# Design review: a minibinder for the acetyltransferase ArsN2

The starting design was a 66-residue minibinder modelled against the arsenic resistance N-acetyltransferase ArsN2 from Nitrogeniibacter aestuarii.

Target sequence: MTTRRISALANLDEACRMLAAEGLPTEDLTGANPPAMFGLFEGEALVGAVGLEAHPPFGLLRSLVVASDHRGRGLAQALIQFIEREAAQAGIRRIYLLTTSAQGFFESVGYCVSLRETAPAAITRTAQFAGLCPASATLMMRAVD

Starting binder sequence: MSLEERLEKRETFKKARDYLARNFKPSDRLRVMLPFEEDGYEYSVKIFYDENGELKYELKERRLRR

Modelled complex:
């Protein structure tokens, strides 16, 4: 029986390939202020990834991806639940994200649409918000305890 | 004036309601979350279409910040 686990990623090469295959940004995952990146493993295989930019009391969930042959198994939800626990431990009370096509999925796991003009400055200054995601992307948010 | 009446007069509430109506259909079943603070309390306001396609809102959470 394969045990799934989520752990911090030290080497981002495989996660970046997975993200690039889905057309998701990778250029700001390295550099001066990278997000915390986590991988979901089944055995030794990386099957998903997610990132958290911490800006307490706010966080930006980003770079969520599941390997295409592993979808439909609740792995994205597991990654999101993990990020929500990490965020709470870091003093984050609201998590934001940007999505072009997954609004229904994020609604199903507890996120609501948020107006960009109500987003805090810490979120609007991020590279994702300021330019890497299309202007048409929907801002969504969830309050966490 | 009631808390709901004060909320309904806020420009951010009107914009959130209009944003939902302009950008989403009732069948999308999406909700708009608007943070709302008053008198040391933090509220979560959710704006949505009900099952009849009418716009409604709920004050979903009340937390004392201090």
């Amino acid at each position: 029986m394969t045990t799934r686990r989520i752990s911090a990623l030290a080497n981002l090469d495989e996660a970046c390939r997975m993200l690039a295959a889905e057309g998701l940004p990778t250029e700001d995952l390295t550099g001066a202020n990278p997000p915390a990146m986590f991988g979901l493993f089944e055995g030794e295989a990386l099957v998903g990834a997610v990132g958290l930019e911490a800006h307490p009391p706010f966080g930006l969930l980003r770079s969520l991806v599941v390997a295409s042959d592993h979808r439909g198994r609740g792995l994205a939800q597991a990654l999101i639940q993990f990020i929500e626990r990490e965020a709470a431990q870091a003093g984050i009370r609201r998590i934001y994200l940007l999505t072009t096509s997954a609004q229904g999925f994020f609604e199903s796991v507890g996120y609501c649409v948020s107006l960009r003009e109500t987003a805090p400055a810490a979120i609007t200054r991020t590279a994702q918000f300021a330019g890497l995601c299309p202007a048409s992307a929907t801002l969504m948010m969830r309050a966490v305890d | 004036m009631s808390l709901e009446e004060r909320l309904e007069k806020r420009e951010t509430f009107k914009k959130a309601r209009d944003y939902l109506a302009r950008n989403f259909k009732p069948s999308d079943r999406l909700r708009v979350m608007l943070p709302f603070e008053e008198d040391g309390y933090e509220y979560s306001v959710k704006i949505f279409y009900d099952e009849n396609g009418e716009l409604k809102y709920e004050l979903k959470e009340r937390r004392l910040r201090r």

The binder's first strand lay along a target strand, with R31 and M33 making backbone hydrogen bonds to target V113. Binder A16, Y19, F24, L30 and V32 gathered over the hydrophobic patch formed by target V113 and L115. Around it, binder K15, R31 and E42 formed salt bridges with target E117, E107 and R94, respectively.

All structures and changes in binding described here came from computation, not experiment. Each variant was compared with the parent sequence, meaning the best design up to that point.

## 1. L34S

Binder L34, in the first strand, only grazed target T118. Replacing it with serine sent computed binding sharply down, and the variant was dropped. No reliable pose emerged. So faint a contact could hardly explain the loss, but the leucine may have supported the binder's own fold.

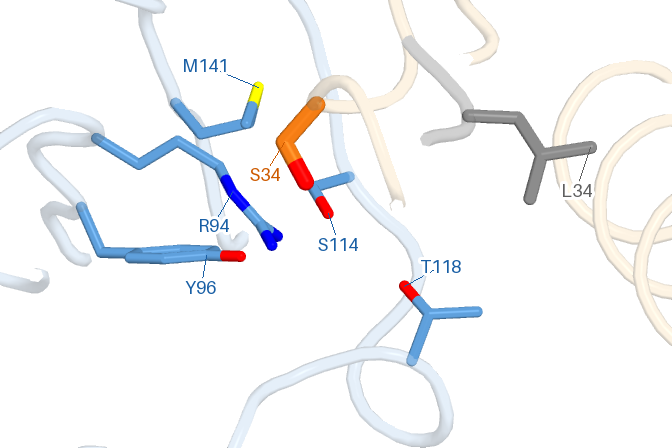
L34S laid onto the parent's pose near target S114, T118 and M141, with the old side chain gray, the new one orange and target residues blue. Only one of the repeated predictions is pictured each time, with dashes for its possible hydrogen bonds; the text counts only contacts that most of the models share.

## 2. M33G

In the same strand, binder M33 rested against target C112 and M141 while its backbone paired with V113. The glycine variant was superior by the score and became the parent sequence.

G33 kept the backbone bond and gave up the side-chain contacts. Elsewhere, binder E42 formed a salt bridge with target R93, and binder R62 with target D145. Removing the methionine's bulk may have let the sheet settle where these charges could meet.

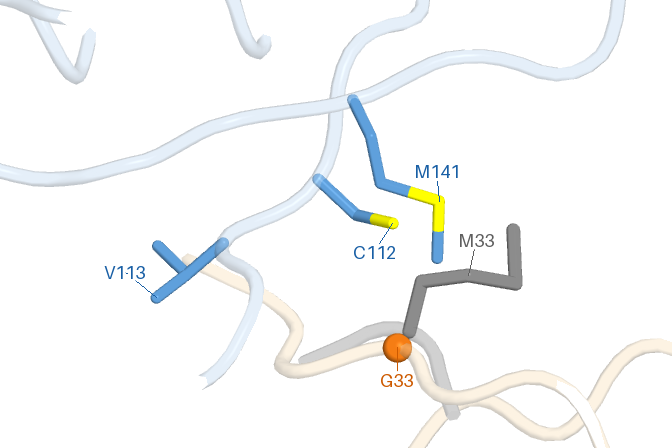
M33G beside target C112, V113 and M141.

## 3. V32T and R62Y

Binder V32 sat against target V113, while R62, in the third strand, paired with target D145 despite lying near the positive R93. With both replaced, computed binding fell steeply, and the parent sequence stayed.

The complex could not be modelled with confidence. Threonine brought a hydroxyl to a hydrophobic contact and tyrosine removed a charge, so either could have been responsible.

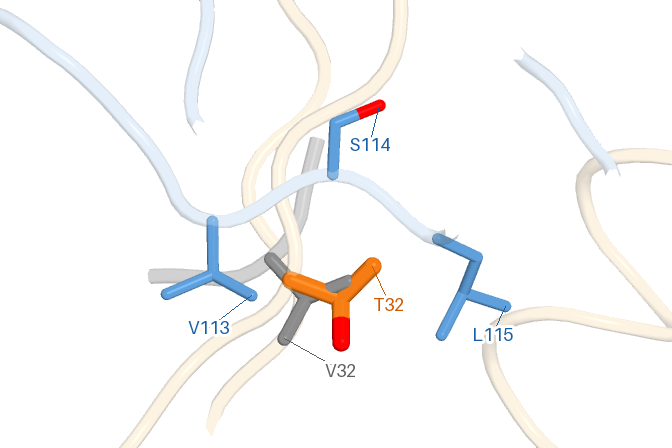
V32T beside target V113, S114 and L115.

## 4. E42D and R62G

This variant shortened binder E42, the second-strand partner of target R93, and removed the R62 side chain that reached target D145. It was far inferior by the score and was set aside.

The binder shifted. D42 bridged to both target R93 and R94, and new contacts formed with S114 and T118, but G62 made no lasting contact. Binder A16, F24 and L30 lost their hold on target L115, V113 and Q103, respectively. The new interactions apparently could not make up for the lost packing and the lost bridge to D145.

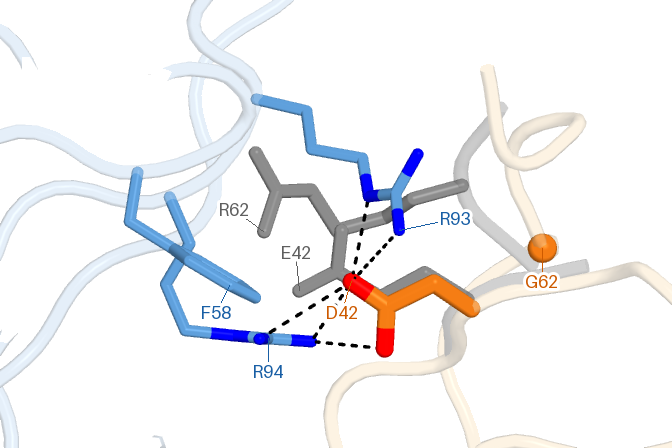
E42D and R62G near target R93 and R94, with the old binder laid onto the new pose.

## 5. L30Y and R31F

Binder L30, in the loop before the first strand, nestled against target Q103, E107 and V113. Its neighbour R31 supplied a salt bridge to E107 and backbone pairing with V113. Computed binding dropped heavily with the two aromatic replacements, and neither was kept.

No dependable pose was found. Tyrosine may have been too large for the leucine's niche, and phenylalanine could not answer the negative charge of target E107.

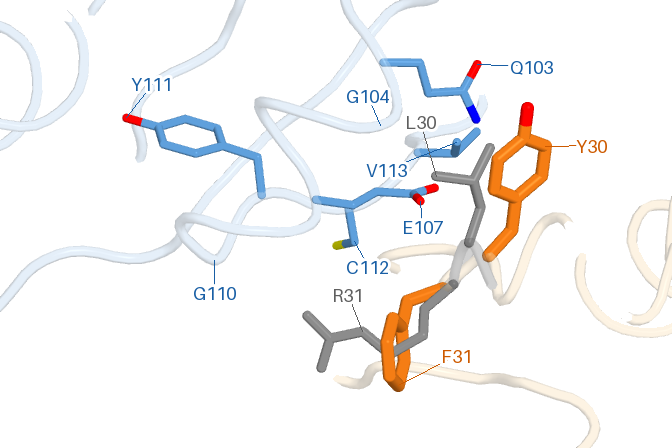
L30Y and R31F near target Q103, E107 and V113.

## 6. A16S and E42Q

Binder A16, in the second helix, touched target L115, and E42 paired with target R93. The score placed this variant far below the parent sequence, which was retained.

Its placement on the target was uncertain. Serine added polarity at a hydrophobic contact while glutamine neutralized an acid, and their effects could not be separated.

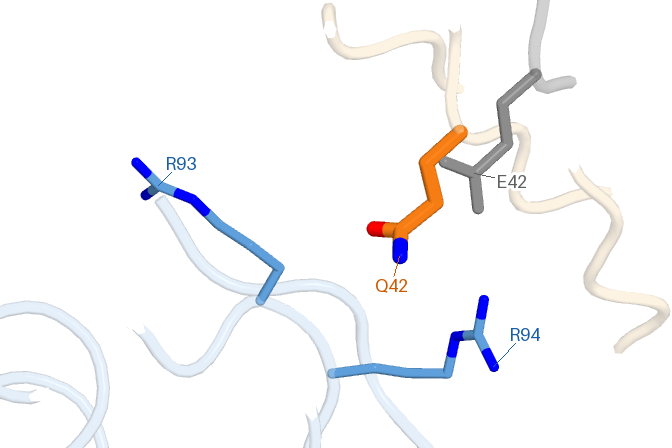
E42Q near target R93 and R94.

## 7. R29E and K46G

Both original residues met the target only lightly: binder loop residue R29 at E107, and second-strand K46 at C112. Computed binding nevertheless went far down, so the variant was discarded.

No convincing complex was predicted, and the weak original contacts offered little explanation. Glutamate might have been repelled by target E107, or glycine might have loosened the binder's sheet.

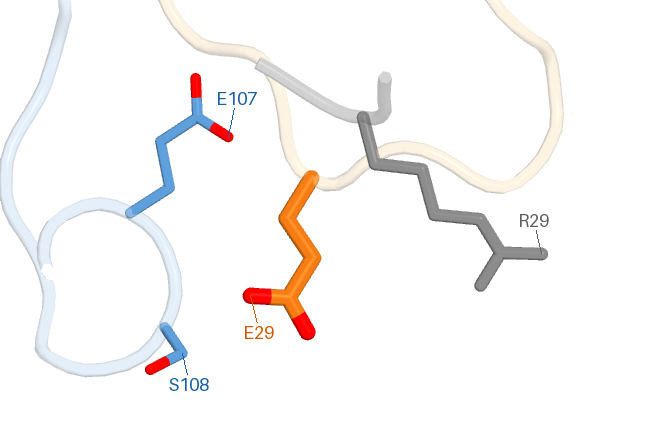
R29E near target E107 and S108.

## 8. P35V and R63P

Binder P35, in the first strand, leaned on target R94, whereas third-strand R63 had no persistent contact in this parent. Computed binding went up, and both replacements were carried forward.

V35 reached target M141 as well as R94, and the P63 backbone accepted a hydrogen bond from target R93. Binder R62 now lay against R93 and bonded to its backbone, and K46 met target C112, although A16 left L115. Valine's suitability for strands and the removal of a positive charge near R93 were both plausible benefits, but neither was tested alone.

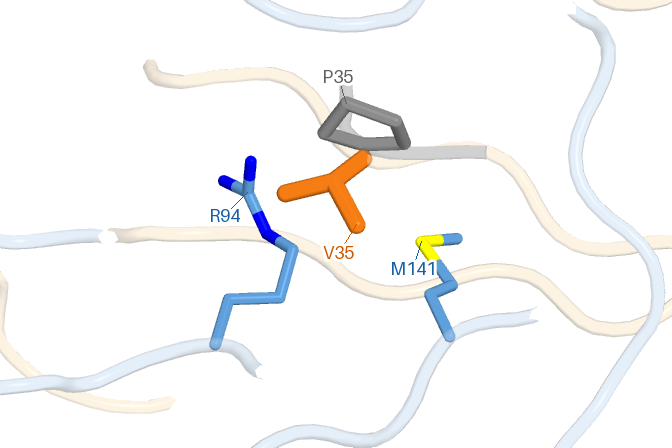
P35V beside target R94 and M141.

## 9. L30I

Binder L30, lodged against target Q103, E107 and V113, was exchanged for its isomer. The variant proved markedly inferior by the score and was not adopted.

I30 touched only target V113. Binder Y19 and F24 also came away from V113, and R31 no longer lay against E107. Isoleucine branches closer to the backbone than leucine, which probably disturbed the whole cluster. Hydrophobicity alone did not appear sufficient here.

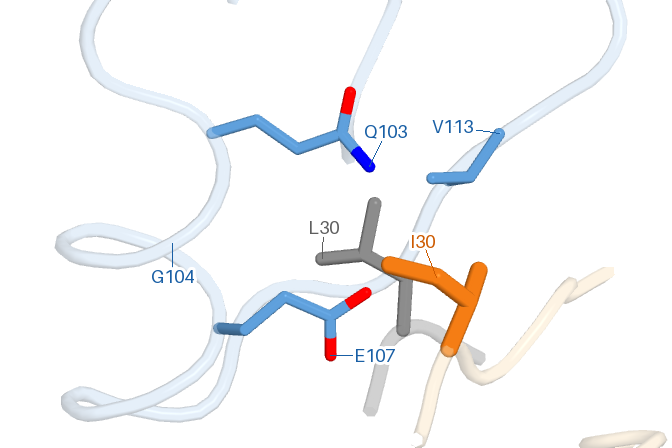
L30I among target Q103, G104, E107 and V113.

## 10. V32P and R62K

Binder V32 contacted target V113. R62 by now lay along target R93, hydrogen-bonded to the backbones of R93 and V144, and paired with D145. This combination brought a large fall in computed binding, leaving the parent sequence in place.

The prediction gave no trustworthy pose. Proline could have distorted the pairing strand, while lysine, though still positive, lacked arginine's broad array of hydrogen-bond donors.

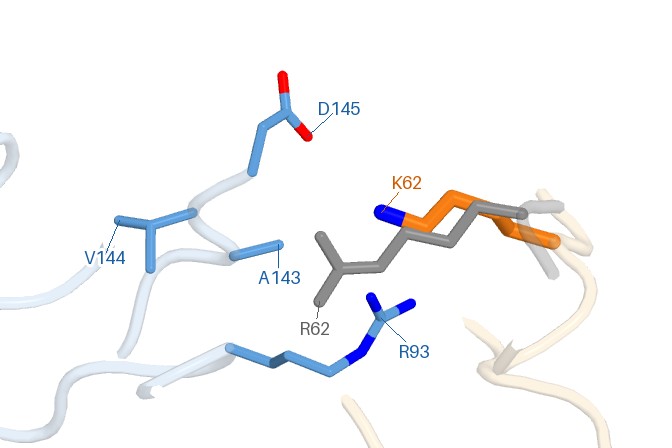
R62K laid onto the parent's pose near target R93, V144 and D145.

## 11. R31N and E42F

Binder R31 held target E107 through packing, a salt bridge and a backbone hydrogen bond, and also paired with V113. E42 bridged to target R94 in this parent. The variant was much inferior by the score and went no further.

No binding arrangement was predicted with confidence. Asparagine was probably too short and lacked the charge to stand in for arginine, though the bulky phenylalanine could also have contributed.

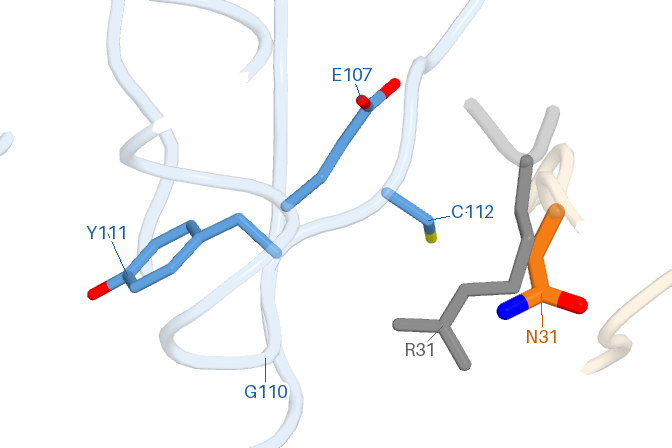
R31N near target E107, Y111 and C112.

## 12. F24W and E42D

Binder loop residue F24 lay against target V113, and E42 paired with target R94. Down went computed binding, by a wide margin, and the pair was rejected.

D42 kept the salt bridge, but W24 found no stable contact. Binder L30 lost target Q103 and E107, and R31 lost its backbone bond to E107, while T12 picked up target T118. The larger ring may have failed to fit and displaced its neighbours.

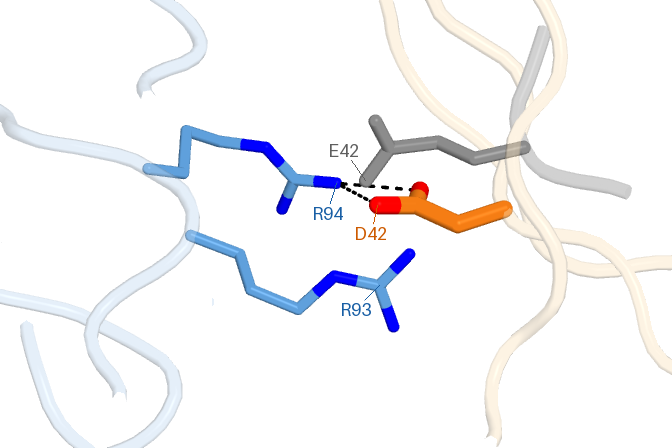
E42D near target R93 and R94.

## 13. E42D

Here binder E42, the partner of target R94, was shortened with no other replacement. Computed binding was essentially unchanged, and the parent sequence remained.

D42 made no consistent contact, and binder R62 lost its packing and backbone bonds at target R93 and V144, while A16 regained target L115. The salt bridge from position 42 therefore seemed dispensable in this setting. The result also pointed to F24W as the main liability in variant 12.

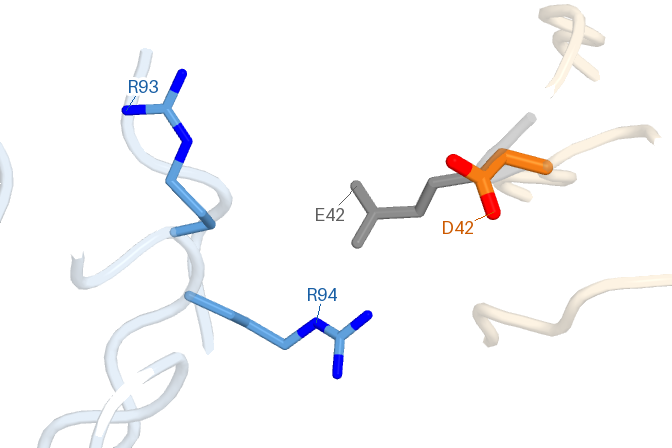
E42D beside target R93 and R94.

## 14. T12D and E61R

Neither binder T12, in the second helix, nor E61, in the third strand, had a regular contact with the target. By the score the variant was superior, and it became the new parent sequence.

D12 and R61 likewise stayed clear of the target, so contacts did not account for the gain. An effect on the binder's own fold or charge distribution was possible.

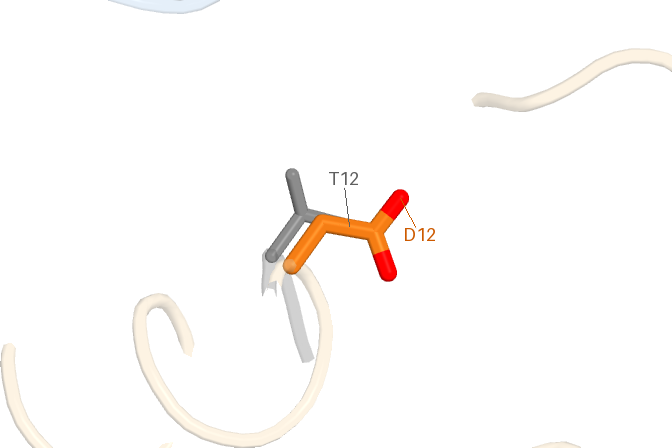
T12D, with no target residue close enough to be drawn.

## 15. R31D and V32I

These adjacent first-strand replacements affected binder R31, which gripped target E107 and paired with V113, and V32, which rested on V113. Computed binding declined severely, and neither was retained.

The model yielded no reliable pose. Aspartate would have put a negative charge beside target E107, a likely source of repulsion, but the extra bulk of isoleucine could not be excluded.

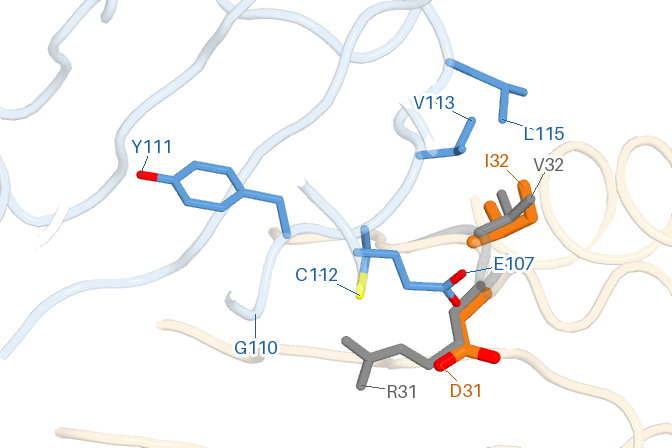
R31D and V32I near target E107, V113 and L115.

## 16. R31H and R65K

Binder R31 carried the salt bridge to target E107, while R65, in the terminal loop, lay against the similarly charged target R93. The result was far inferior by the score, so the parent sequence stood.

H31 preserved the packing and backbone bonds but offered E107 a hydrogen bond in place of the salt bridge. K65 still touched R93. Binder L30 lost target V113, and K46 lost C112. The missing charge pair was a likely cause, consistent with the other variants at position 31, although each included a second replacement.

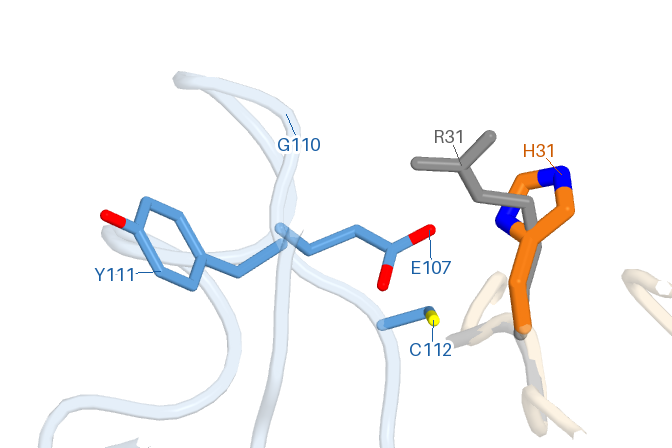
R31H near target E107, Y111 and C112.

## 17. R65H

Binder R65, resting against target R93 despite their like charges, was replaced by histidine alone. The score was about level with that of the parent sequence, which was kept.

H65 traded the packing and the charge repulsion for a hydrogen bond to R93. These changes may have cancelled out, or the position may have mattered little.

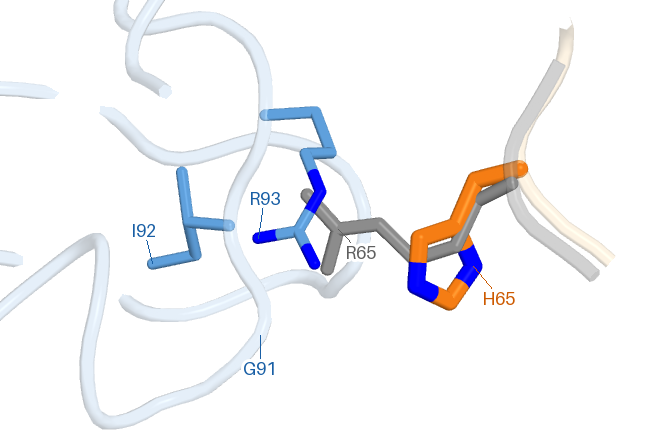
R65H near target G91, I92 and R93.

## The final design and what the target favors

The best design was variant 14, carrying T12D, M33G, P35V, E61R and R63P. It was far superior to the start by the score, and its interface was predicted with confidence.

Final binder sequence: MSLEERLEKREDFKKARDYLARNFKPSDRLRVGLVFEEDGYEYSVKIFYDENGELKYELKRRPLRR

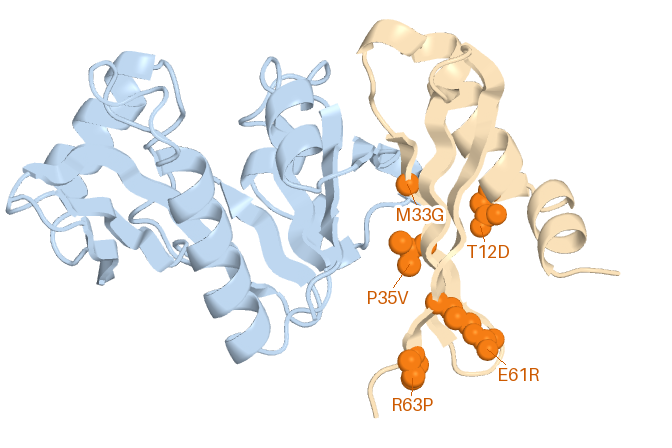
The final complex, with the target pale blue, the binder pale orange and side chains that differ from the start shown as orange spheres.

The predictions favored a binder strand paired with target V113 through the backbones of positions 31 and 33, with glycine preferred to methionine at 33. Binder F24, L30 and V32 covered V113, Y19 covered L115, and V35 reached R94 and M141. Shape appeared to matter closely: leucine was strongly preferred to isoleucine at 30, and phenylalanine apparently to tryptophan at 24.

Around this core, the predictions favored arginine at binder 31 for target E107 and at 62 for D145 and the nearby backbone, though neither was varied alone. Binder K15 paired with target E117 but was never varied. P63 offered a backbone bond to target R93 without a competing charge. Position 42 tolerated either acid, and 65 tolerated histidine.

The replacements to avoid, on these predictions, were those that reshaped the cluster around target V113, removed either of the arginines at binder 31 and 62, or put serine in place of binder L34, which seemed important despite scarcely meeting the target.